The target was BamD, an outer membrane protein assembly factor from Cytophagales, possibly just one domain of it: MMALFISSCSNFKKIEKNEDWRVKYEAALNYYNKKDYYRAAILFEQIRPIVRGLPEGEKVEFYLAYCQYNERTYLLASNQFRVL

The starting binder was a nanobody, numbered here sequentially along its chain: QVQLVESGGGVVQPGRSLRLSCAASGSTSRIQIMGWYRQAPGKQRELVASIYIKSGSTNYADSVKGRFTISRDNSKNTMYLQMNSLKPEDTAVYYCYALSFPDPDDPDPLLDDYWGQGTQVTVSS

The target site comprised helical residues Tyr32, Asn33, Tyr37, Pro55, Glu58, Lys59, Glu61, Phe62, Tyr63 and Tyr66, and loop residues Lys35, Gly53 and Leu54. All structures and binding outcomes below were predicted, with no experiment behind them. Each candidate was compared with the parent sequence, the best design up to that point.

## Candidate 1: L111I

Leu111, in the binder's CDR3 loop, had no assignable contacts because the starting design could not be docked confidently. The L111I variant was predicted to be a worse binder than the parent sequence. Its placement was also uncertain, leaving the loss unexplained.

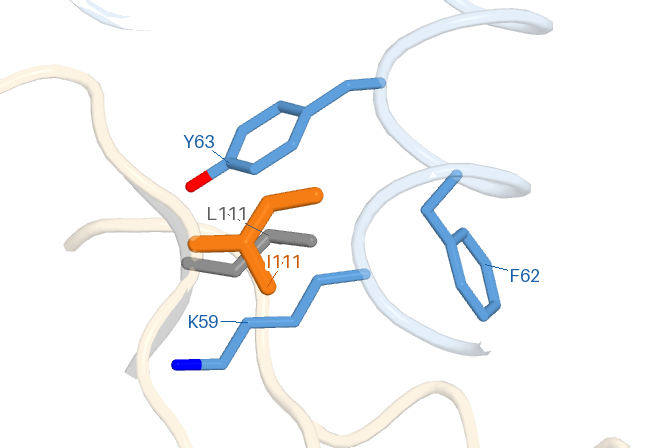
L111I near target Lys59, Phe62 and Tyr63, with the old side chain gray, the new one orange and target residues blue. Each close-up shows one of several predicted models, with close polar atoms joined by dashes; only those that persist from model to model count as bonds in the text.

## Candidate 2: L99N and P109Q

These substitutions put polar amides in place of CDR3 Leu99 and Pro109, whose contacts were likewise unknown. Predicted binding was judged worse than that of the parent sequence. No reliable pose emerged, and the two effects could not be separated.

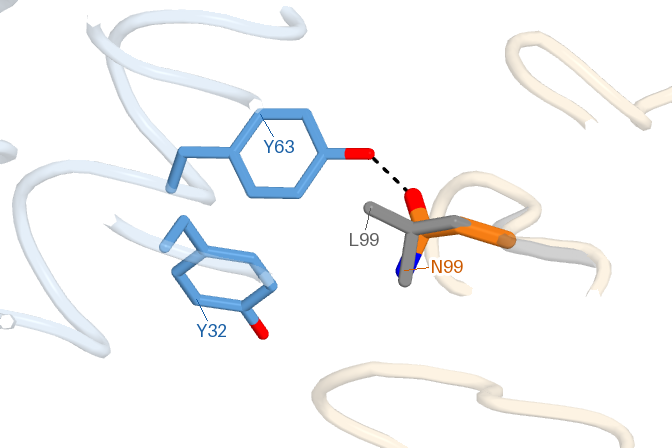
L99N with target Tyr32 and Tyr63, the old binder overlaid on the new pose.

## Candidate 3: P107T

Threonine replaced CDR3 Pro107, which had no established partner. The substitution produced roughly equivalent computed binding. The pose remained unresolved, and the parent sequence stayed.

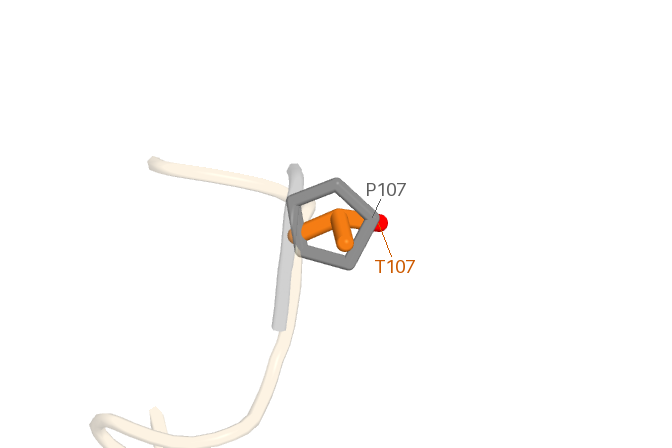
P107T, with no target residue near enough to draw.

## Candidate 4: D108P

Proline replaced CDR3 Asp108, whose contacts were also undefined. With D108P in place, the modelled target was engaged better than by the parent sequence. A credible pose appeared, with Pro108 nestled against target Tyr32, Asn33, Lys35, Tyr37 and Tyr66. Proline restricts the backbone and offers a compact nonpolar ring, which probably suited this tyrosine-rich patch. D108P was carried forward.

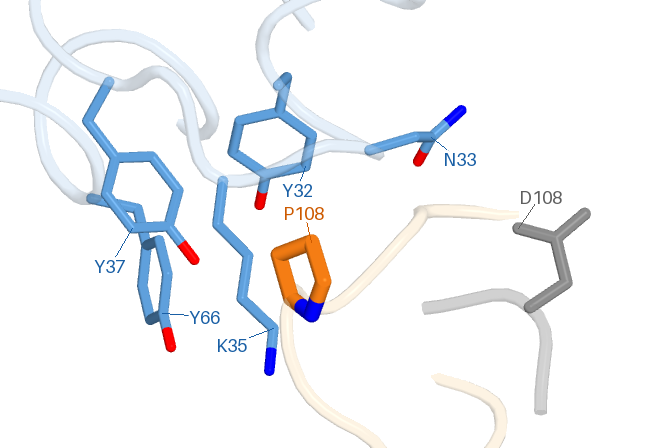
D108P among target Tyr32, Asn33, Lys35, Tyr37 and Tyr66, the old binder overlaid on the new pose.

## Candidate 5: I33L and P107D

The binder's Ile33, in CDR1, had grazed target Glu58, while Pro107 had only brushed target Lys35 and Tyr66. Against the parent sequence, the pair likely won on predicted binding. Leu33 packed against Glu58, and Asp107 formed a salt bridge with Lys35. Binder Pro102 took over from Phe101 on target Phe62, and binder Leu110 left target Asn33. Either the charge pairing or the firmer packing could have helped, and both substitutions were kept.

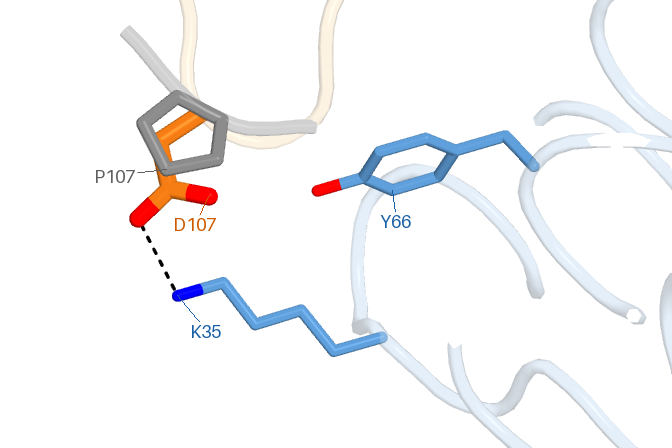
P107D beside target Lys35 and Tyr66.

## Candidate 6: P108Y

Tyrosine replaced Pro108, which had touched target Tyr32, Asn33, Lys35, Tyr37 and Tyr66. In silico, affinity declined sharply relative to the parent sequence. Tyr108 retained only Asn33. Binder Leu99 gained packing on target Glu58, but binder Tyr52 lost its hydrogen bond to that residue, Pro102 left target Phe62, and the Asp107 salt bridge broke. The large ring probably did not fit and displaced the loop.

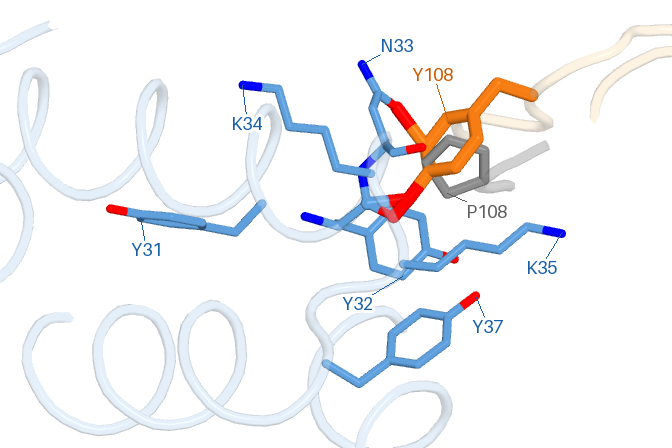
P108Y near target Tyr32, Asn33, Lys35 and Tyr37, the old binder overlaid on the new pose.

## Candidate 7: P108I

Isoleucine was tried next in place of Pro108 and its contacts with the same patch. This variant was expected to be a worse binder than the parent sequence. Ile108 held target Tyr32, Asn33 and Lys35 but missed Tyr37 and Tyr66, while binder Phe101 regained target Phe62. Hydrophobicity alone apparently could not replace proline's shape and rigidity.

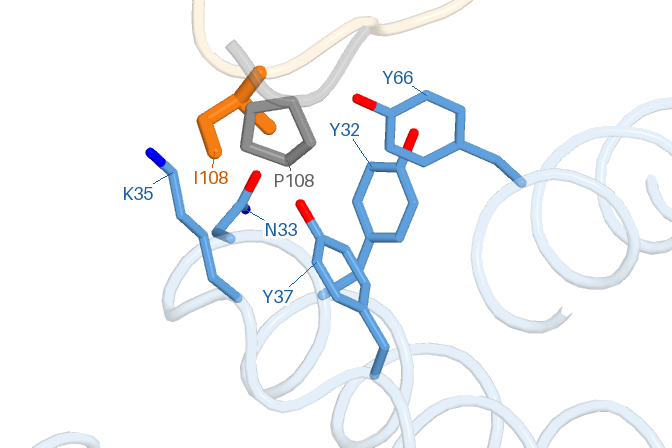
P108I with target Tyr32, Asn33, Lys35, Tyr37 and Tyr66.

## Candidate 8: P108I and D113E

The same replacement of Pro108 was combined with lengthening CDR3 Asp113, which had formed a salt bridge with target Lys59. Computed binding was judged far worse than that of the parent sequence, and no dependable pose remained. Because P108I alone had cost less, D113E seemed to add harm in this background. Glutamate preserved the charge, so its extra methylene may have spoiled the geometry.

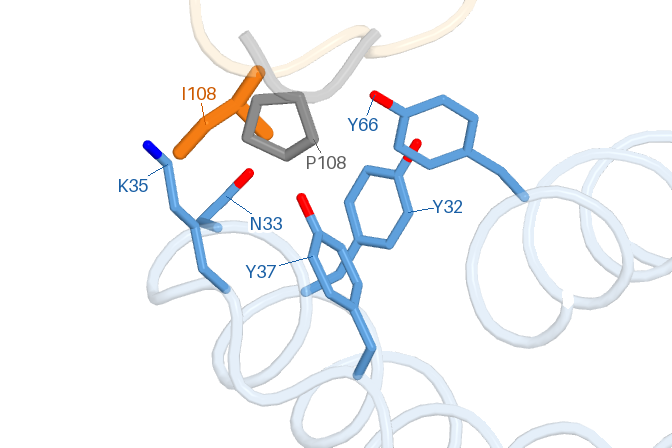
P108I from the double substitution, with target Tyr32, Asn33, Lys35, Tyr37 and Tyr66.

## Candidate 9: P102F and D105N

In CDR3, Pro102 had rested on target Phe62, whereas Asp105 had no lasting partner. Together the substitutions produced tighter predicted binding than the parent sequence. Neither new residue touched the target steadily. Instead, binder Phe101 returned to Phe62 and Leu99 packed on target Glu58, while Leu111 left target Lys59. The benefit may have come from the loop resettling, though neither substitution could be credited alone. Both were carried forward.

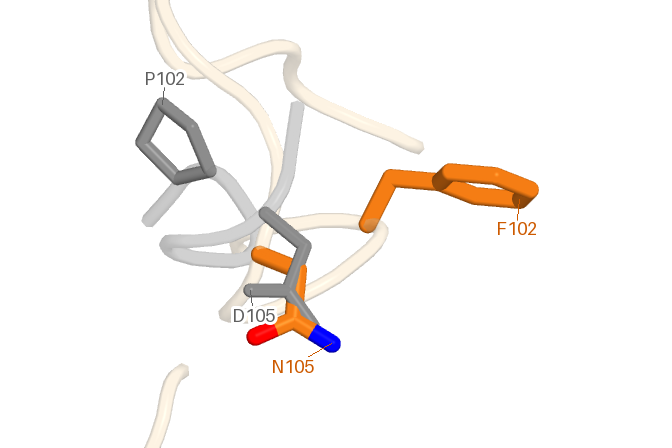
P102F and D105N, the old binder overlaid on the new pose, with no target residue near enough to draw.

## Candidate 10: F102R

Arginine replaced the binder's Phe102, which had made no persistent target contact. With F102R in place, the target was predicted to be engaged better than by the parent sequence. Arg102 also lacked a steady partner, so contacts did not explain the gain. F102R was retained.

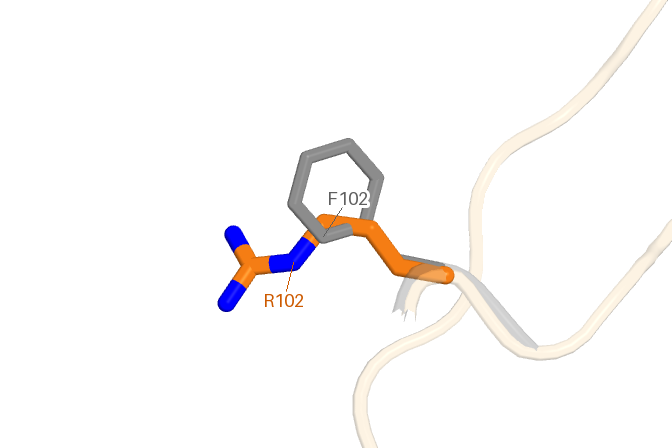
F102R, with no target residue within drawing range.

## Candidate 11: R30I

Isoleucine replaced CDR1 Arg30, which had no stable contact with the target. Against the parent sequence, R30I likely tied on modelled binding. Ile30 found no regular partner either, consistent with a position outside the interface. The substitution was not adopted.

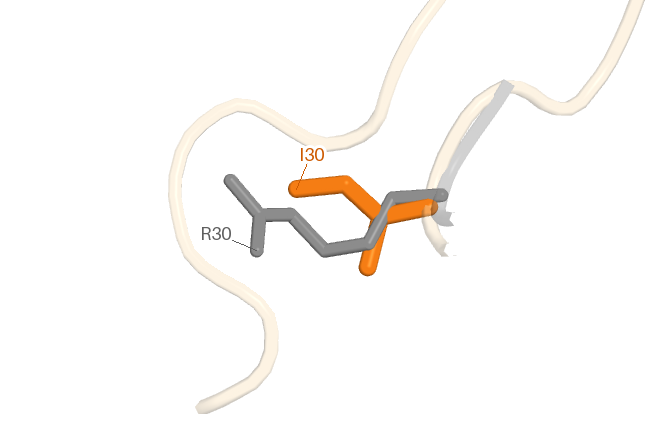
R30I, with no target residue close enough to show.

## Candidate 12: P109Y

The binder's Pro109 had packed against target Phe62 and Tyr66 and hydrogen-bonded through its backbone to target Tyr32. In silico, the P109Y variant's affinity fell far below that of the parent sequence. Tyr109 kept the hydrogen bond and Tyr66 but lost Phe62. Nearby, binder Asp107 lost its salt bridge and Pro108 lost target Tyr32 and Asn33. Pro109 had probably helped hold its neighbours in position.

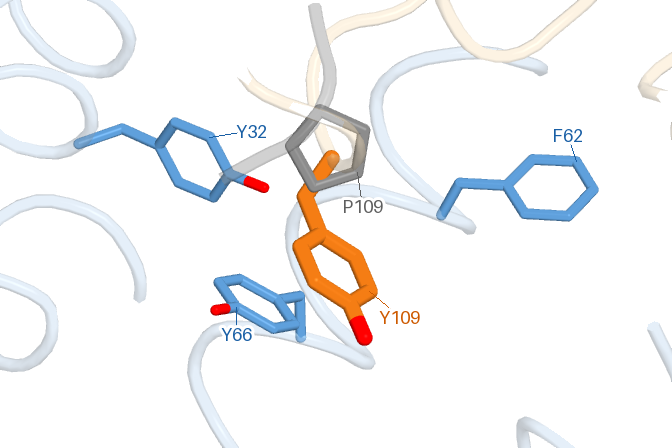
P109Y with target Tyr32, Phe62 and Tyr66.

## Candidate 13: L99R

Arginine replaced the binder's Leu99, which had lain against target Glu58 and Lys59. The variant was predicted to be a far worse binder than the parent sequence, and it could not be placed confidently. Although Glu58 offered an opposite charge, leucine had probably been using the nonpolar stems of these side chains, and arginine may also have been repelled by Lys59.

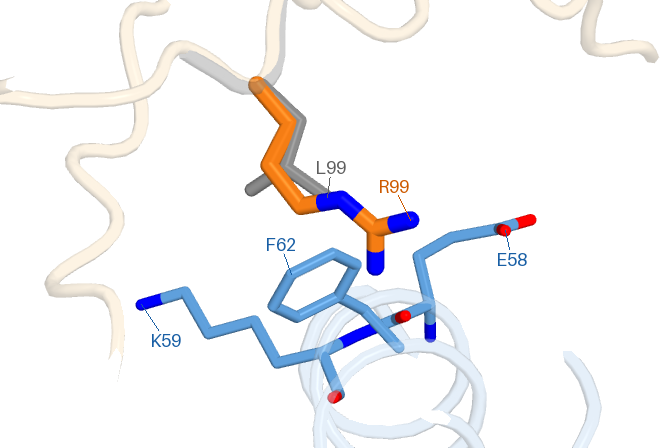
L99R near target Glu58, Lys59 and Phe62, the variant overlaid on the earlier pose.

## Candidate 14: F101L and L111R

Binder Phe101 had packed on target Phe62. Leu111 had touched both Phe62 and target Tyr63, with a backbone hydrogen bond to the latter. The variant's computed binding was judged far worse than that of the parent sequence, and no trustworthy pose survived. Removing an aromatic partner of Phe62, placing a charge beside it, or both could have been responsible.

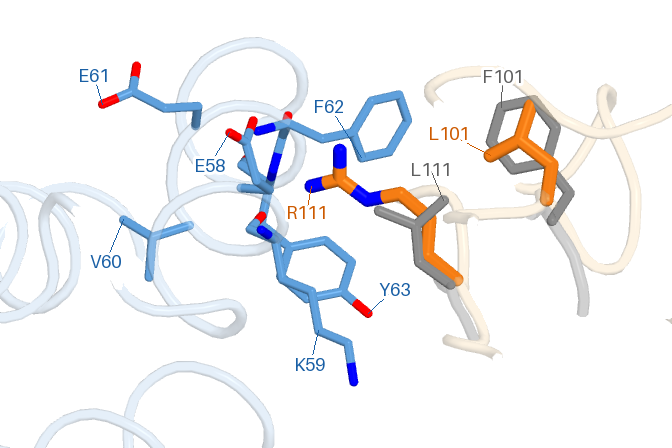
L111R and F101L near target Lys59, Phe62 and Tyr63, the variant overlaid on the earlier pose.

## Candidate 15: L99S and L111W

This candidate shrank Leu99, the partner of target Glu58 and Lys59, and enlarged Leu111, the partner of target Phe62 and Tyr63. It produced looser predicted binding than the parent sequence. Ser99 made no steady contact. Trp111 packed on Glu58, Lys59 and Phe62 and kept the backbone hydrogen bond to Tyr63, but no longer packed against that residue. Tryptophan seemed to cover the surface Leu99 had vacated without making up for the combined losses.

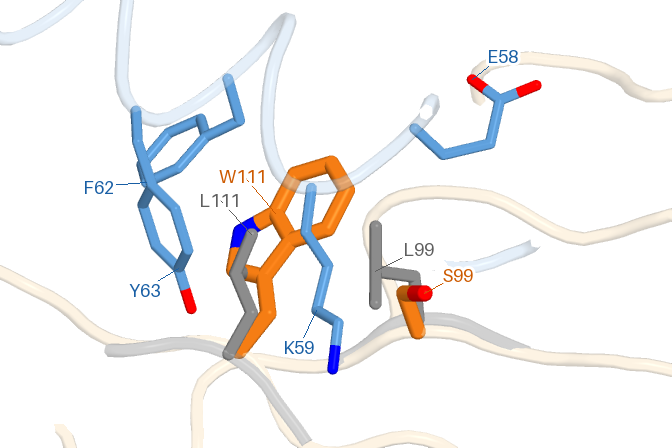
L111W and L99S with target Glu58, Lys59, Phe62 and Tyr63.

## Candidate 16: P108N

Asparagine replaced Pro108 at the patch formed by target Tyr32, Asn33, Lys35, Tyr37 and Tyr66. With P108N in place, the modelled target was engaged worse than by the parent sequence. Asn108 hydrogen-bonded to Tyr37 and the Tyr32 backbone and packed on Tyr32 and Lys35, while binder Asp107 gained a backbone hydrogen bond to Tyr66. These bonds apparently did not repay the loss of proline's broader packing and rigidity.

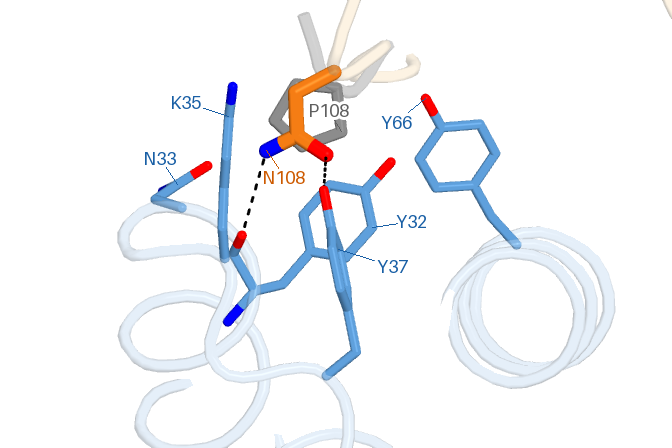
P108N with target Tyr32, Asn33, Lys35, Tyr37 and Tyr66.

## What the target favored

Candidate 10 was the overall best, carrying I33L, P102R, D105N, P107D and D108P. It was predicted to bind far better than the starting design, with moderate confidence in its interface.

Its sequence was: QVQLVESGGGVVQPGRSLRLSCAASGSTSRIQLMGWYRQAPGKQRELVASIYIKSGSTNYADSVKGRFTISRDNSKNTMYLQMNSLKPEDTAVYYCYALSFRDPNDDPPLLDDYWGQGTQVTVSS

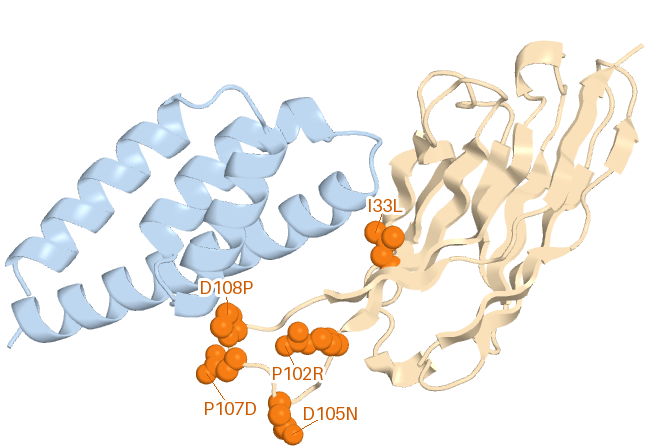
The final complex, with the target pale blue, the binder pale orange and side chains differing from the start as orange spheres.

The predictions favored a CDR3 with compact, nonpolar side chains against the target's aromatic surface. Binder Pro108 fitted the patch around target Tyr32, Tyr37 and Tyr66 and outperformed aspartate, tyrosine, isoleucine and asparagine. Binder Pro109, Leu110, Leu111 and the aromatic Phe101 together covered target Tyr32, Phe62, Tyr63 and Tyr66. Short acidic side chains, binder Asp107 and Asp113, paired with target Lys35 and Lys59, while binder Leu99 packed on target Glu58 and Lys59, and Leu33 on Glu58.

Other contacts went untested. Binder Ser50 hydrogen-bonded to target Glu58, and the binder's Tyr37, Leu47, Tyr97 and Trp115 met the target from Gly53 to Pro55. Arginine was favored over phenylalanine at binder position 102 for no visible reason.

The predictions argued against tyrosine at binder positions 108 and 109, arginine at 99, and trading the packing of Pro108 for hydrogen bonds. Less directly, the paired substitutions cautioned against lengthening Asp113 or disturbing the nonpolar contacts of Phe101 and Leu111.